Side-chain substitutions in a minibinder against a MarR family regulator

A histidine, able both to form hydrogen bonds and to offer its flat ring for packing, sits among the arginines and nonpolar side chains of the site studied here. The target is a DNA-binding MarR family transcriptional regulator from Actinomycetes, and its partner is a helical minibinder of 86 residues. All structures and outcomes below are computed predictions, with no binding measured.

Target sequence: MSDSPATLRDLLMATTRTLRKRWHERIRPWELSPHEHRALRVIGNADEPARLGVVAKSLRIVPRSVTEVVDRLESRGLTERLPDPADRRAVCVQLTSDGRRLLTELDAARDADAAEVFTRLDAAERAELARLLRKLADGHDADGHDRESRDGNSVASANEGP

Starting binder sequence: SKMYAREVSLFNDEFIYYVDEYKKAKSKSEYEDIYDEAEEALDEVKQATEMYIESGGNNPVILILLKILLIQLKILIKIIKKKIKQ

Co-folded model of the target and the binder:
Amino acid sequence: MSDSPATLRDLLMATTRTLRKRWHERIRPWELSPHEHRALRVIGNADEPARLGVVAKSLRIVPRSVTEVVDRLESRGLTERLPDPADRRAVCVQLTSDGRRLLTELDAARDADAAEVFTRLDAAERAELARLLRKLADGHDADGHDRESRDGNSVASANEGP
Amino acid sequence: SKMYAREVSLFNDEFIYYVDEYKKAKSKSEYEDIYDEAEEALDEVKQATEMYIESGGNNPVILILLKILLIQLKILIKIIKKKIKQ
Repeated sequence: MSDSPATLRDLLMATTRTLRKRWHERIRPWELSPHEHRALRVIGNADEPARLGVVAKSLRIVPRSVTEVVDRLESRGLTERLPDPADRRAVCVQLTSDGRRLLTELDAARDADAAEVFTRLDAAERAELARLLRKLADGHDADGHDRESRDGNSVASANEGP
Repeated sequence: SKMYAREVSLFNDEFIYYVDEYKKAKSKSEYEDIYDEAEEALDEVKQATEMYIESGGNNPVILILLKILLIQLKILIKIIKKKIKQ
């Protein structure tokens, strides 16, 4: 019996929850809160020093709250503030060398933890899973919702429901 | 502890954000994006609750607020799911 798309979604979500649970257990010694960790990642992944407003939007919290998160990271020596050279009214934030090193260690720990989860699959199975997941990721950006929007607007001329 | 009290407030900010985005959404694609993000947030609150308890956290106000967040996110997710499904 083949699995339905809904079953596949549930299986992927369950796998994701397992990875997140193991990750949270692994990062506990660093005593980073969930939003502090997300902030480090957002700031560290930026190509240039990030404006506080961009960080707040990425974390989906209000600007006042992002200031508190960044203050805590800065007090720990993980981030530093600097003025935006293009707009002196704006404040940007970037990782310090200690913050970069911590993020690198967290990524390495995440990768090691993921390896432990996937040892249940042999090498061929992991390669095939990766191939399939890449296929889904490539198609998502190009056509998934856009194709449905064009098609879902009108179903045969007889039906006008919302 | 003070860390988890602050985290509850930040999770509440996220919940308000998803409610606002739901109210603005008009297309099936937008509802699906909010659904995915809200599901992710639900998992994060569940795991934060586990981390709090495992760290020895026992403040009943923090535990109740985390529980309320879980309920709020579950309700929002159900509402969005019905909207997508019609």

In the starting model, binder helix 1 lies across that histidine, target His35, and the target loop containing Arg60 and Ile61. Helix 2 meets target Arg20, His24 and Arg38. Each round makes substitutions in the best binder so far, called the working design, and only an improvement is carried forward.

1. With Phe11Tyr/Glu14Gly, predicted affinity falls. Tyrosine rests against target His35 as phenylalanine did, but glycine gives up the glutamate's hydrogen bond to that histidine and its salt bridge to target Arg38. The binder shifts, and its Leu10 and Asp13 leave target Ile61. Glycine, which also tends to destabilize helices, is the likelier cause, although neither substitution is tested alone.

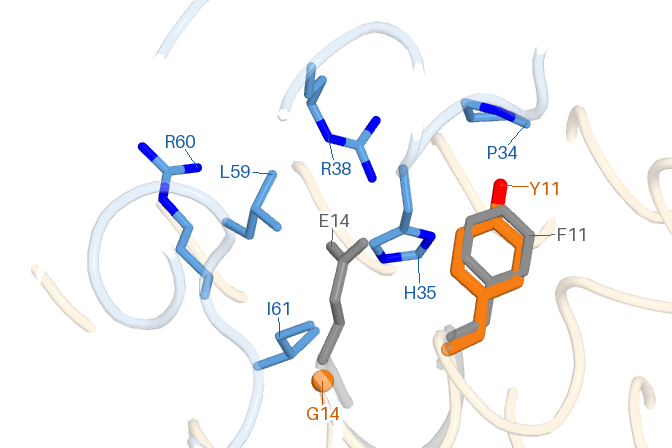
Phe11Tyr/Glu14Gly near target His35, Arg38 and Arg60, with old side chains gray, new ones orange and target residues blue. The close-ups each come from a single predicted structure, whose polar contacts are dashed; some don't hold up in repeat predictions, and the text doesn't count them.

2. Arg6Phe/Phe11Leu is inferior by the score. Phe6 removes a positive charge beside target Arg72 and lies against target Glu68, Val69 and Arg72, while Leu11 still touches target His35. The binder moves, but these apparently reasonable helix 1 contacts do not explain the decline.

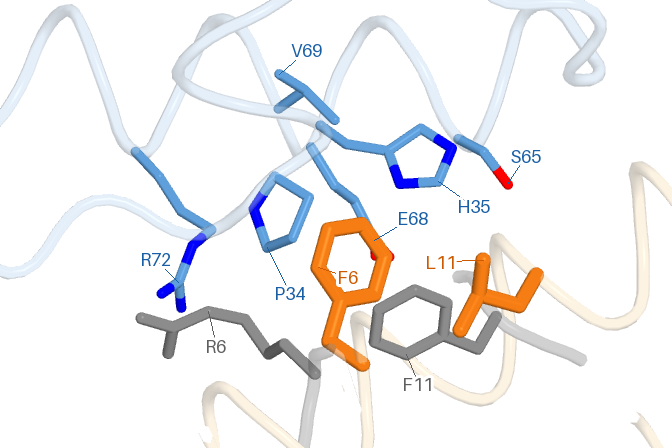
Arg6Phe/Phe11Leu with target His35, Glu68, Val69 and Arg72.

3. Met3Tyr, near the start of helix 1, is expected to hurt. Methionine touches target Ser33, and tyrosine reaches target Pro34 as well, with the binder repositioned. A rigid ring may fit this corner less easily than a flexible chain.

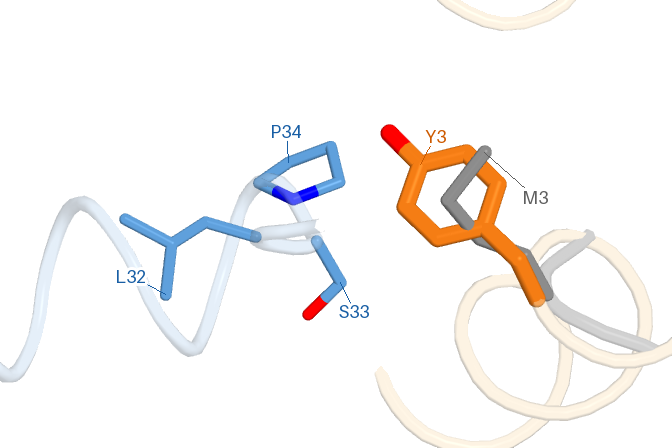
Met3Tyr beside target Leu32, Ser33 and Pro34.

4. Glu7Ala/Asp43Asn makes predicted affinity fall sharply. In the working design, Glu7 of helix 1 hydrogen bonds to target Ser33 and to both the side chain and backbone of target His35, while Asp43 of helix 2 pairs with target Arg20. Without these two carboxylates the binder cannot be placed reliably, and either loss could contribute.

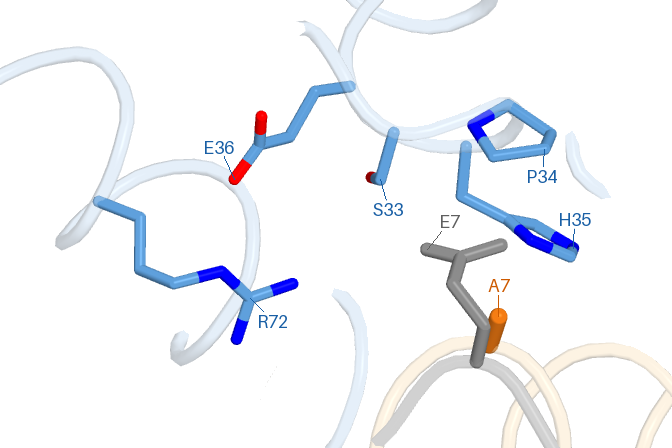
Glu7Ala with target Ser33, Pro34 and His35.

5. Gln47Tyr leaves predicted affinity about level. The helix 2 glutamine lies against target Arg20 and His24 and hydrogen bonds to the latter, whereas tyrosine only grazes that arginine in a shifted complex. The glutamine's contacts therefore seem dispensable, but with nothing gained it stays.

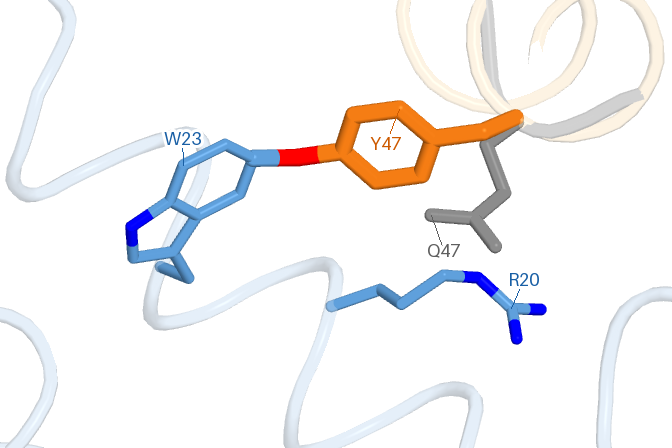
Gln47Tyr near target Arg20 and Trp23.

6. Glu7Leu/Glu14Ile is far inferior by the score. Both glutamates hydrogen bond to target His35, which their nonpolar replacements cannot do, and no dependable bound arrangement emerges. This part of the site probably needs a polar partner, though the two effects cannot be separated here.

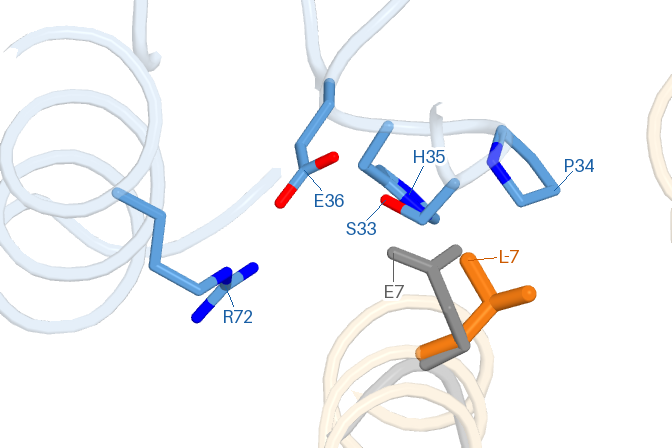
Glu7Leu beside target Ser33, His35 and Glu36.

7. Glu40Val is expected to make little difference. The helix 2 glutamate only brushes target Arg20, and valine finds no lasting partner, consistent with a peripheral position. The binder shifts and its Met3 reaches target Leu32, but the working design is unchanged.

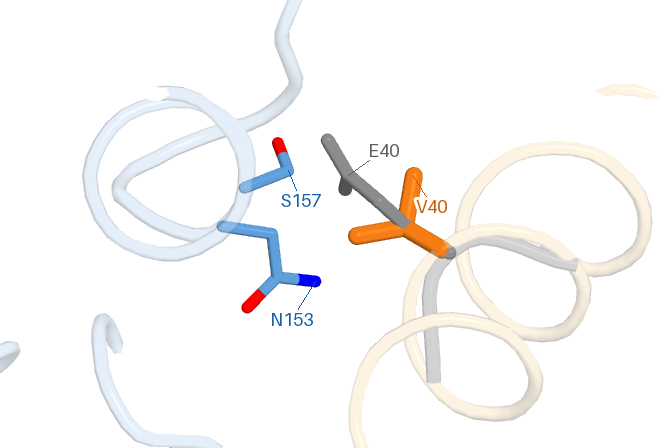
Glu40Val with target Asn153 and Ser157.

8. With Asp13Ser, predicted affinity rises. Serine keeps the aspartate's contact with target Ile61 and hydrogen bond to target Ser65, and adds a hydrogen bond to the backbone of target Val62. As helix 1 resettles, binder Ile16 meets target Val62, binder Arg6 pairs with target Glu36 and binder Met3 touches target Leu32, although binder Leu10 leaves target Ile61. A small, neutral hydroxyl plausibly fits against the loop better than a carboxylate, and Ser13 enters the working design.

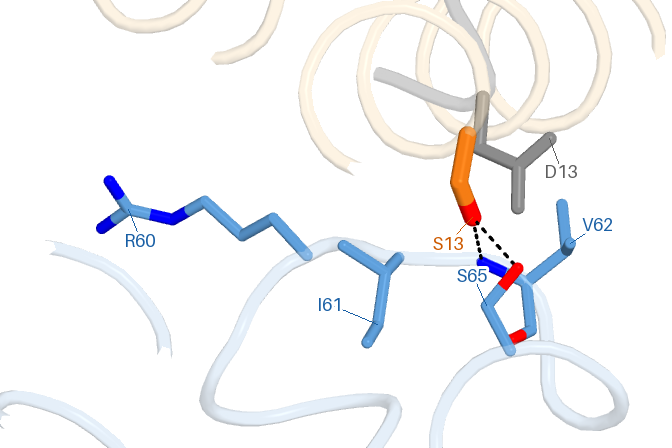
Asp13Ser beside target Ile61, Val62 and Ser65.

9. Glu54Thr is roughly equivalent by the score and is not kept. In the working design, this helix 2 glutamate forms a salt bridge with target Lys21 but also lies near target Glu25. Threonine holds no steady contact, so the lost attraction and the relieved repulsion may cancel.

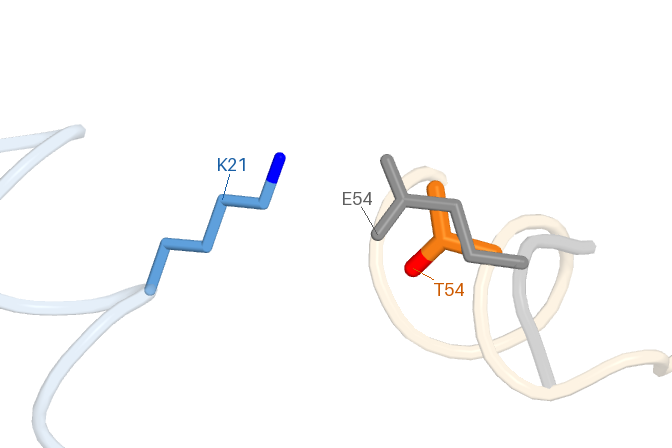
Glu54Thr near target Lys21.

10. Glu7Leu/Glu14Phe is expected to hurt greatly. The side chains that hydrogen bond to target Ser33 and His35 are again removed, and the binder's placement becomes uncertain. Alongside Leu7, an aromatic ring at position 14 serves no better than isoleucine did.

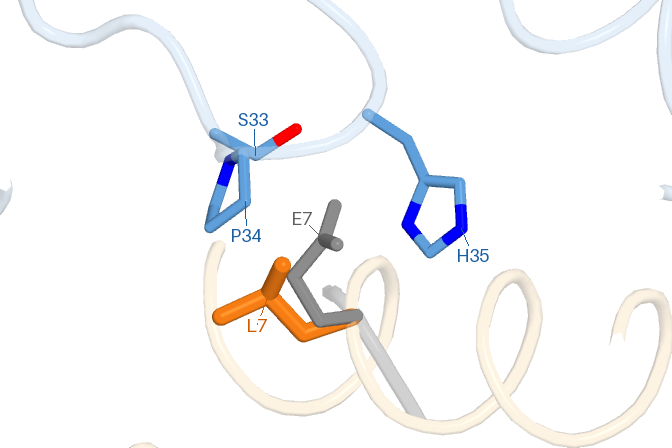
Glu7Leu with target Ser33, Pro34 and His35.

11. Glu14Gln/Glu37Asp is superior by the score. Glutamine preserves the hydrogen bond to target His35 and rests against it, exchanging contact with target Arg60 for a hydrogen bond to the backbone of target Leu59. An amide can donate to a backbone carbonyl, which a carboxylate cannot. On helix 2, Asp37 retains the salt bridge to target Arg60 and adds one to target Arg150, while binder Glu40 loses its own to Arg60. Binder Asp43 and Gln47 gain contacts with target Met13 and Arg20, respectively. Both substitutions are carried forward, and neither can be credited alone.

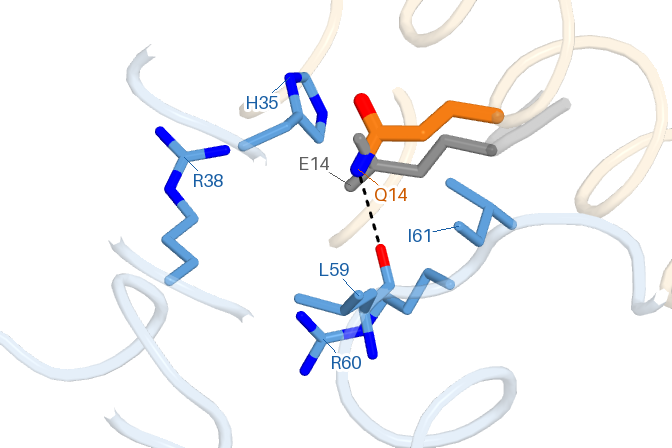
Glu14Gln among target His35, Leu59 and Arg60.

12. After Asp37Asn, predicted affinity is essentially unchanged. Asparagine still lies against target Arg60, but a hydrogen bond to it replaces the salt bridges to target Arg60 and Arg150. A neutral polar group appears adequate here, though Asp37 remains in the working design.

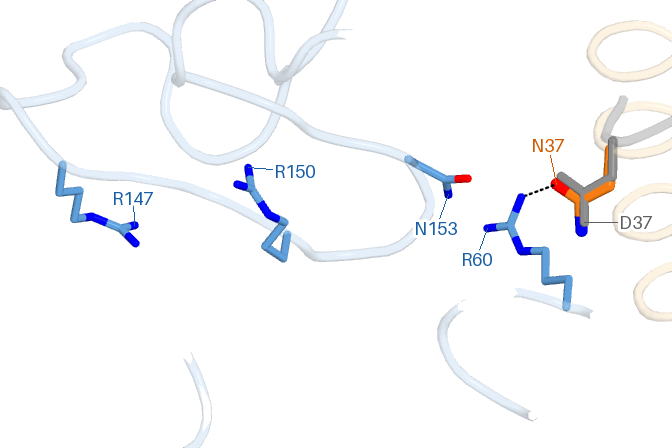
Asp37Asn near target Arg60 and Arg150.

13. Asp33Glu is expected neither to help nor to hurt, and is set aside. The longer helix 2 side chain only skims target Arg60, and binder positions 33 and 37 both lose their salt bridges to target Arg150. Together with the previous round, this suggests that pairing with Arg150 contributes little.

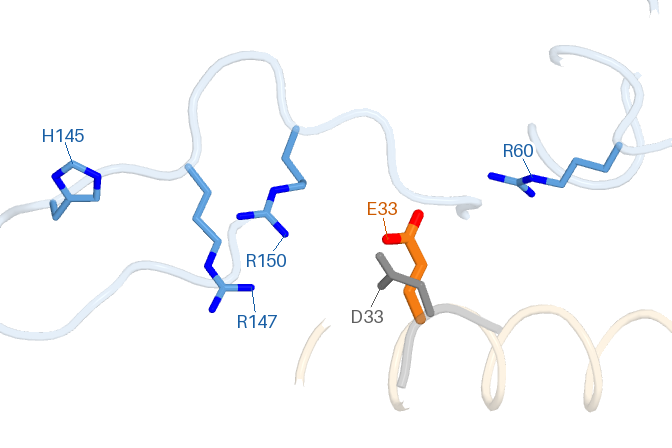
Asp33Glu with target Arg60, Arg147 and Arg150.

14. With Glu7Val, predicted affinity falls steeply. Valine cannot reproduce the hydrogen bonds to target Ser33 and His35, and the model finds no trustworthy position for the binder. This round isolates position 7, whose carboxylate probably anchors the complex where a target loop enters a helix and exposes backbone donors. Its loss could suffice to explain rounds 4, 6 and 10.

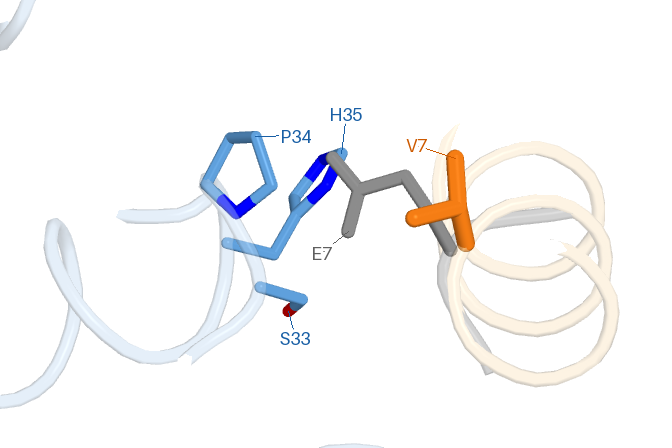
Glu7Val beside target Ser33, Pro34 and His35.

15. Leu10Phe, in the middle of helix 1, is expected to help. Leucine touches target His35 and Val69, whereas phenylalanine spans target His35, Leu59 and Ile61. Binder Met3 and Tyr4 now reach target His24, and binder Glu40 regains its salt bridge to target Arg60. In exchange, binder Gln14 loses its hold on target His35, and binder Gln47 leaves target Lys21. The larger ring seems to fill the space between histidine and loop well enough to outweigh these losses, and Phe10 is adopted.

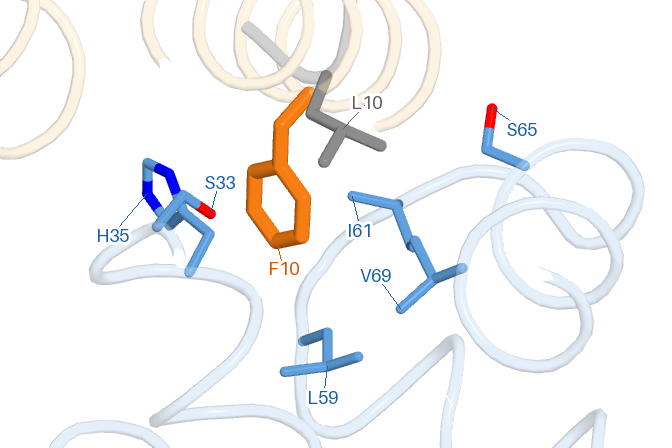
Leu10Phe among target His35, Leu59, Ile61 and Val69.

16. Met3Phe/Glu44Ala proves inferior by the score. Phenylalanine keeps the contacts with target His24, Ser33 and Pro34 and adds target Ile27 and Arg28, but alanine removes helix 2's salt bridge to target Arg38. A new pairing of binder Asp33 with target Arg147 does not compensate. The lost bridge may be responsible, as may a ring at position 3, given round 3.

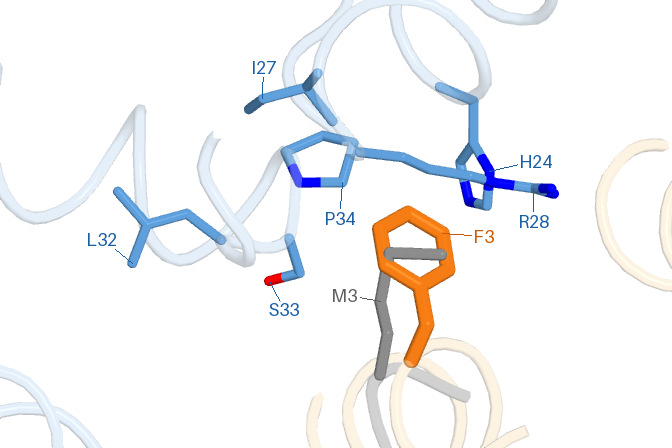
Met3Phe near target His24, Ile27, Arg28 and Pro34.

17. Tyr17Asp brings a large fall in predicted affinity. The helix 1 tyrosine lies against target Arg60 and Ile61, and with aspartate no reliable complex is predicted. Although an acid might seem a natural partner for arginine, the loop appears to need the broad packing surface of the ring.

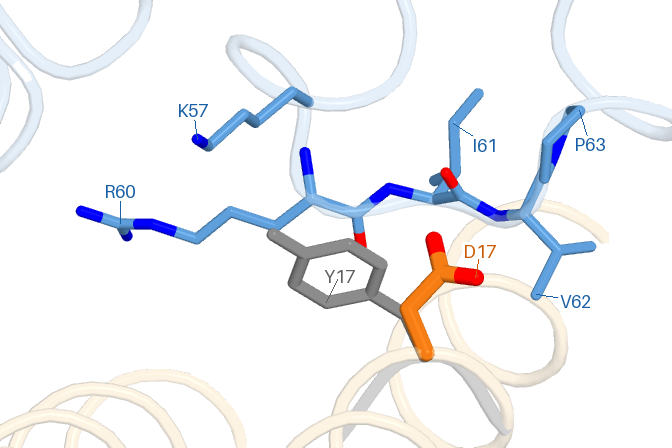
Tyr17Asp beside target Arg60, Ile61 and Val62.

The best design overall is that of round 15. It carries Leu10Phe/Asp13Ser/Glu14Gln/Glu37Asp, is far superior to the starting binder by the score, and has a confidently modelled interface.

Final binder sequence: SKMYAREVSFFNSQFIYYVDEYKKAKSKSEYEDIYDDAEEALDEVKQATEMYIESGGNNPVILILLKILLIQLKILIKIIKKKIKQ

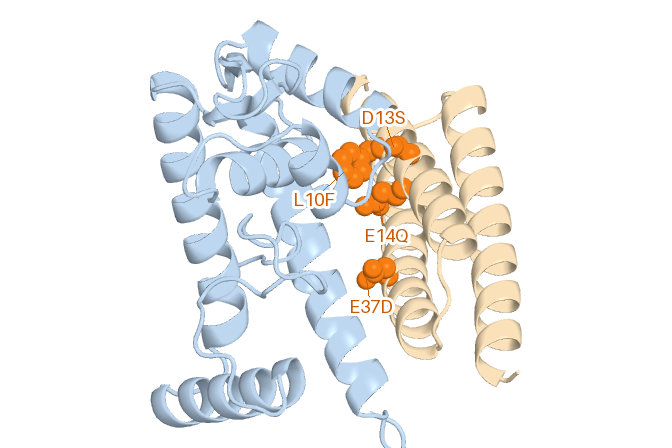
The final complex, with the target pale blue, the binder pale orange and side chains that differ from the start as orange spheres.

The predictions favor a binder whose first helix joins target Ser33 and His35 to the stretch from target Leu59 to Ser65. On the binder, this means a hydrogen-bonding glutamate at position 7, aromatic rings for packing at positions 10 and 17, and a small hydroxyl at position 13. Glutamine at 14 and aspartate at 37 are favored as a pair, although asparagine serves about equally at 37. Helix 2 is more tolerant, accepting the single substitutions tried at 33, 40, 47 and 54 with little predicted effect.

The predictions weigh most heavily against a nonpolar residue at position 7 and aspartate at 17, and less heavily against tyrosine at 3. Phe11Tyr/Glu14Gly, Arg6Phe/Phe11Leu and Met3Phe/Glu44Ala are disfavored as pairs, with the individual effects unresolved. Despite the site's many arginines, well-placed hydrogen bonds and close packing appear to matter more to modelled affinity than negative charge alone.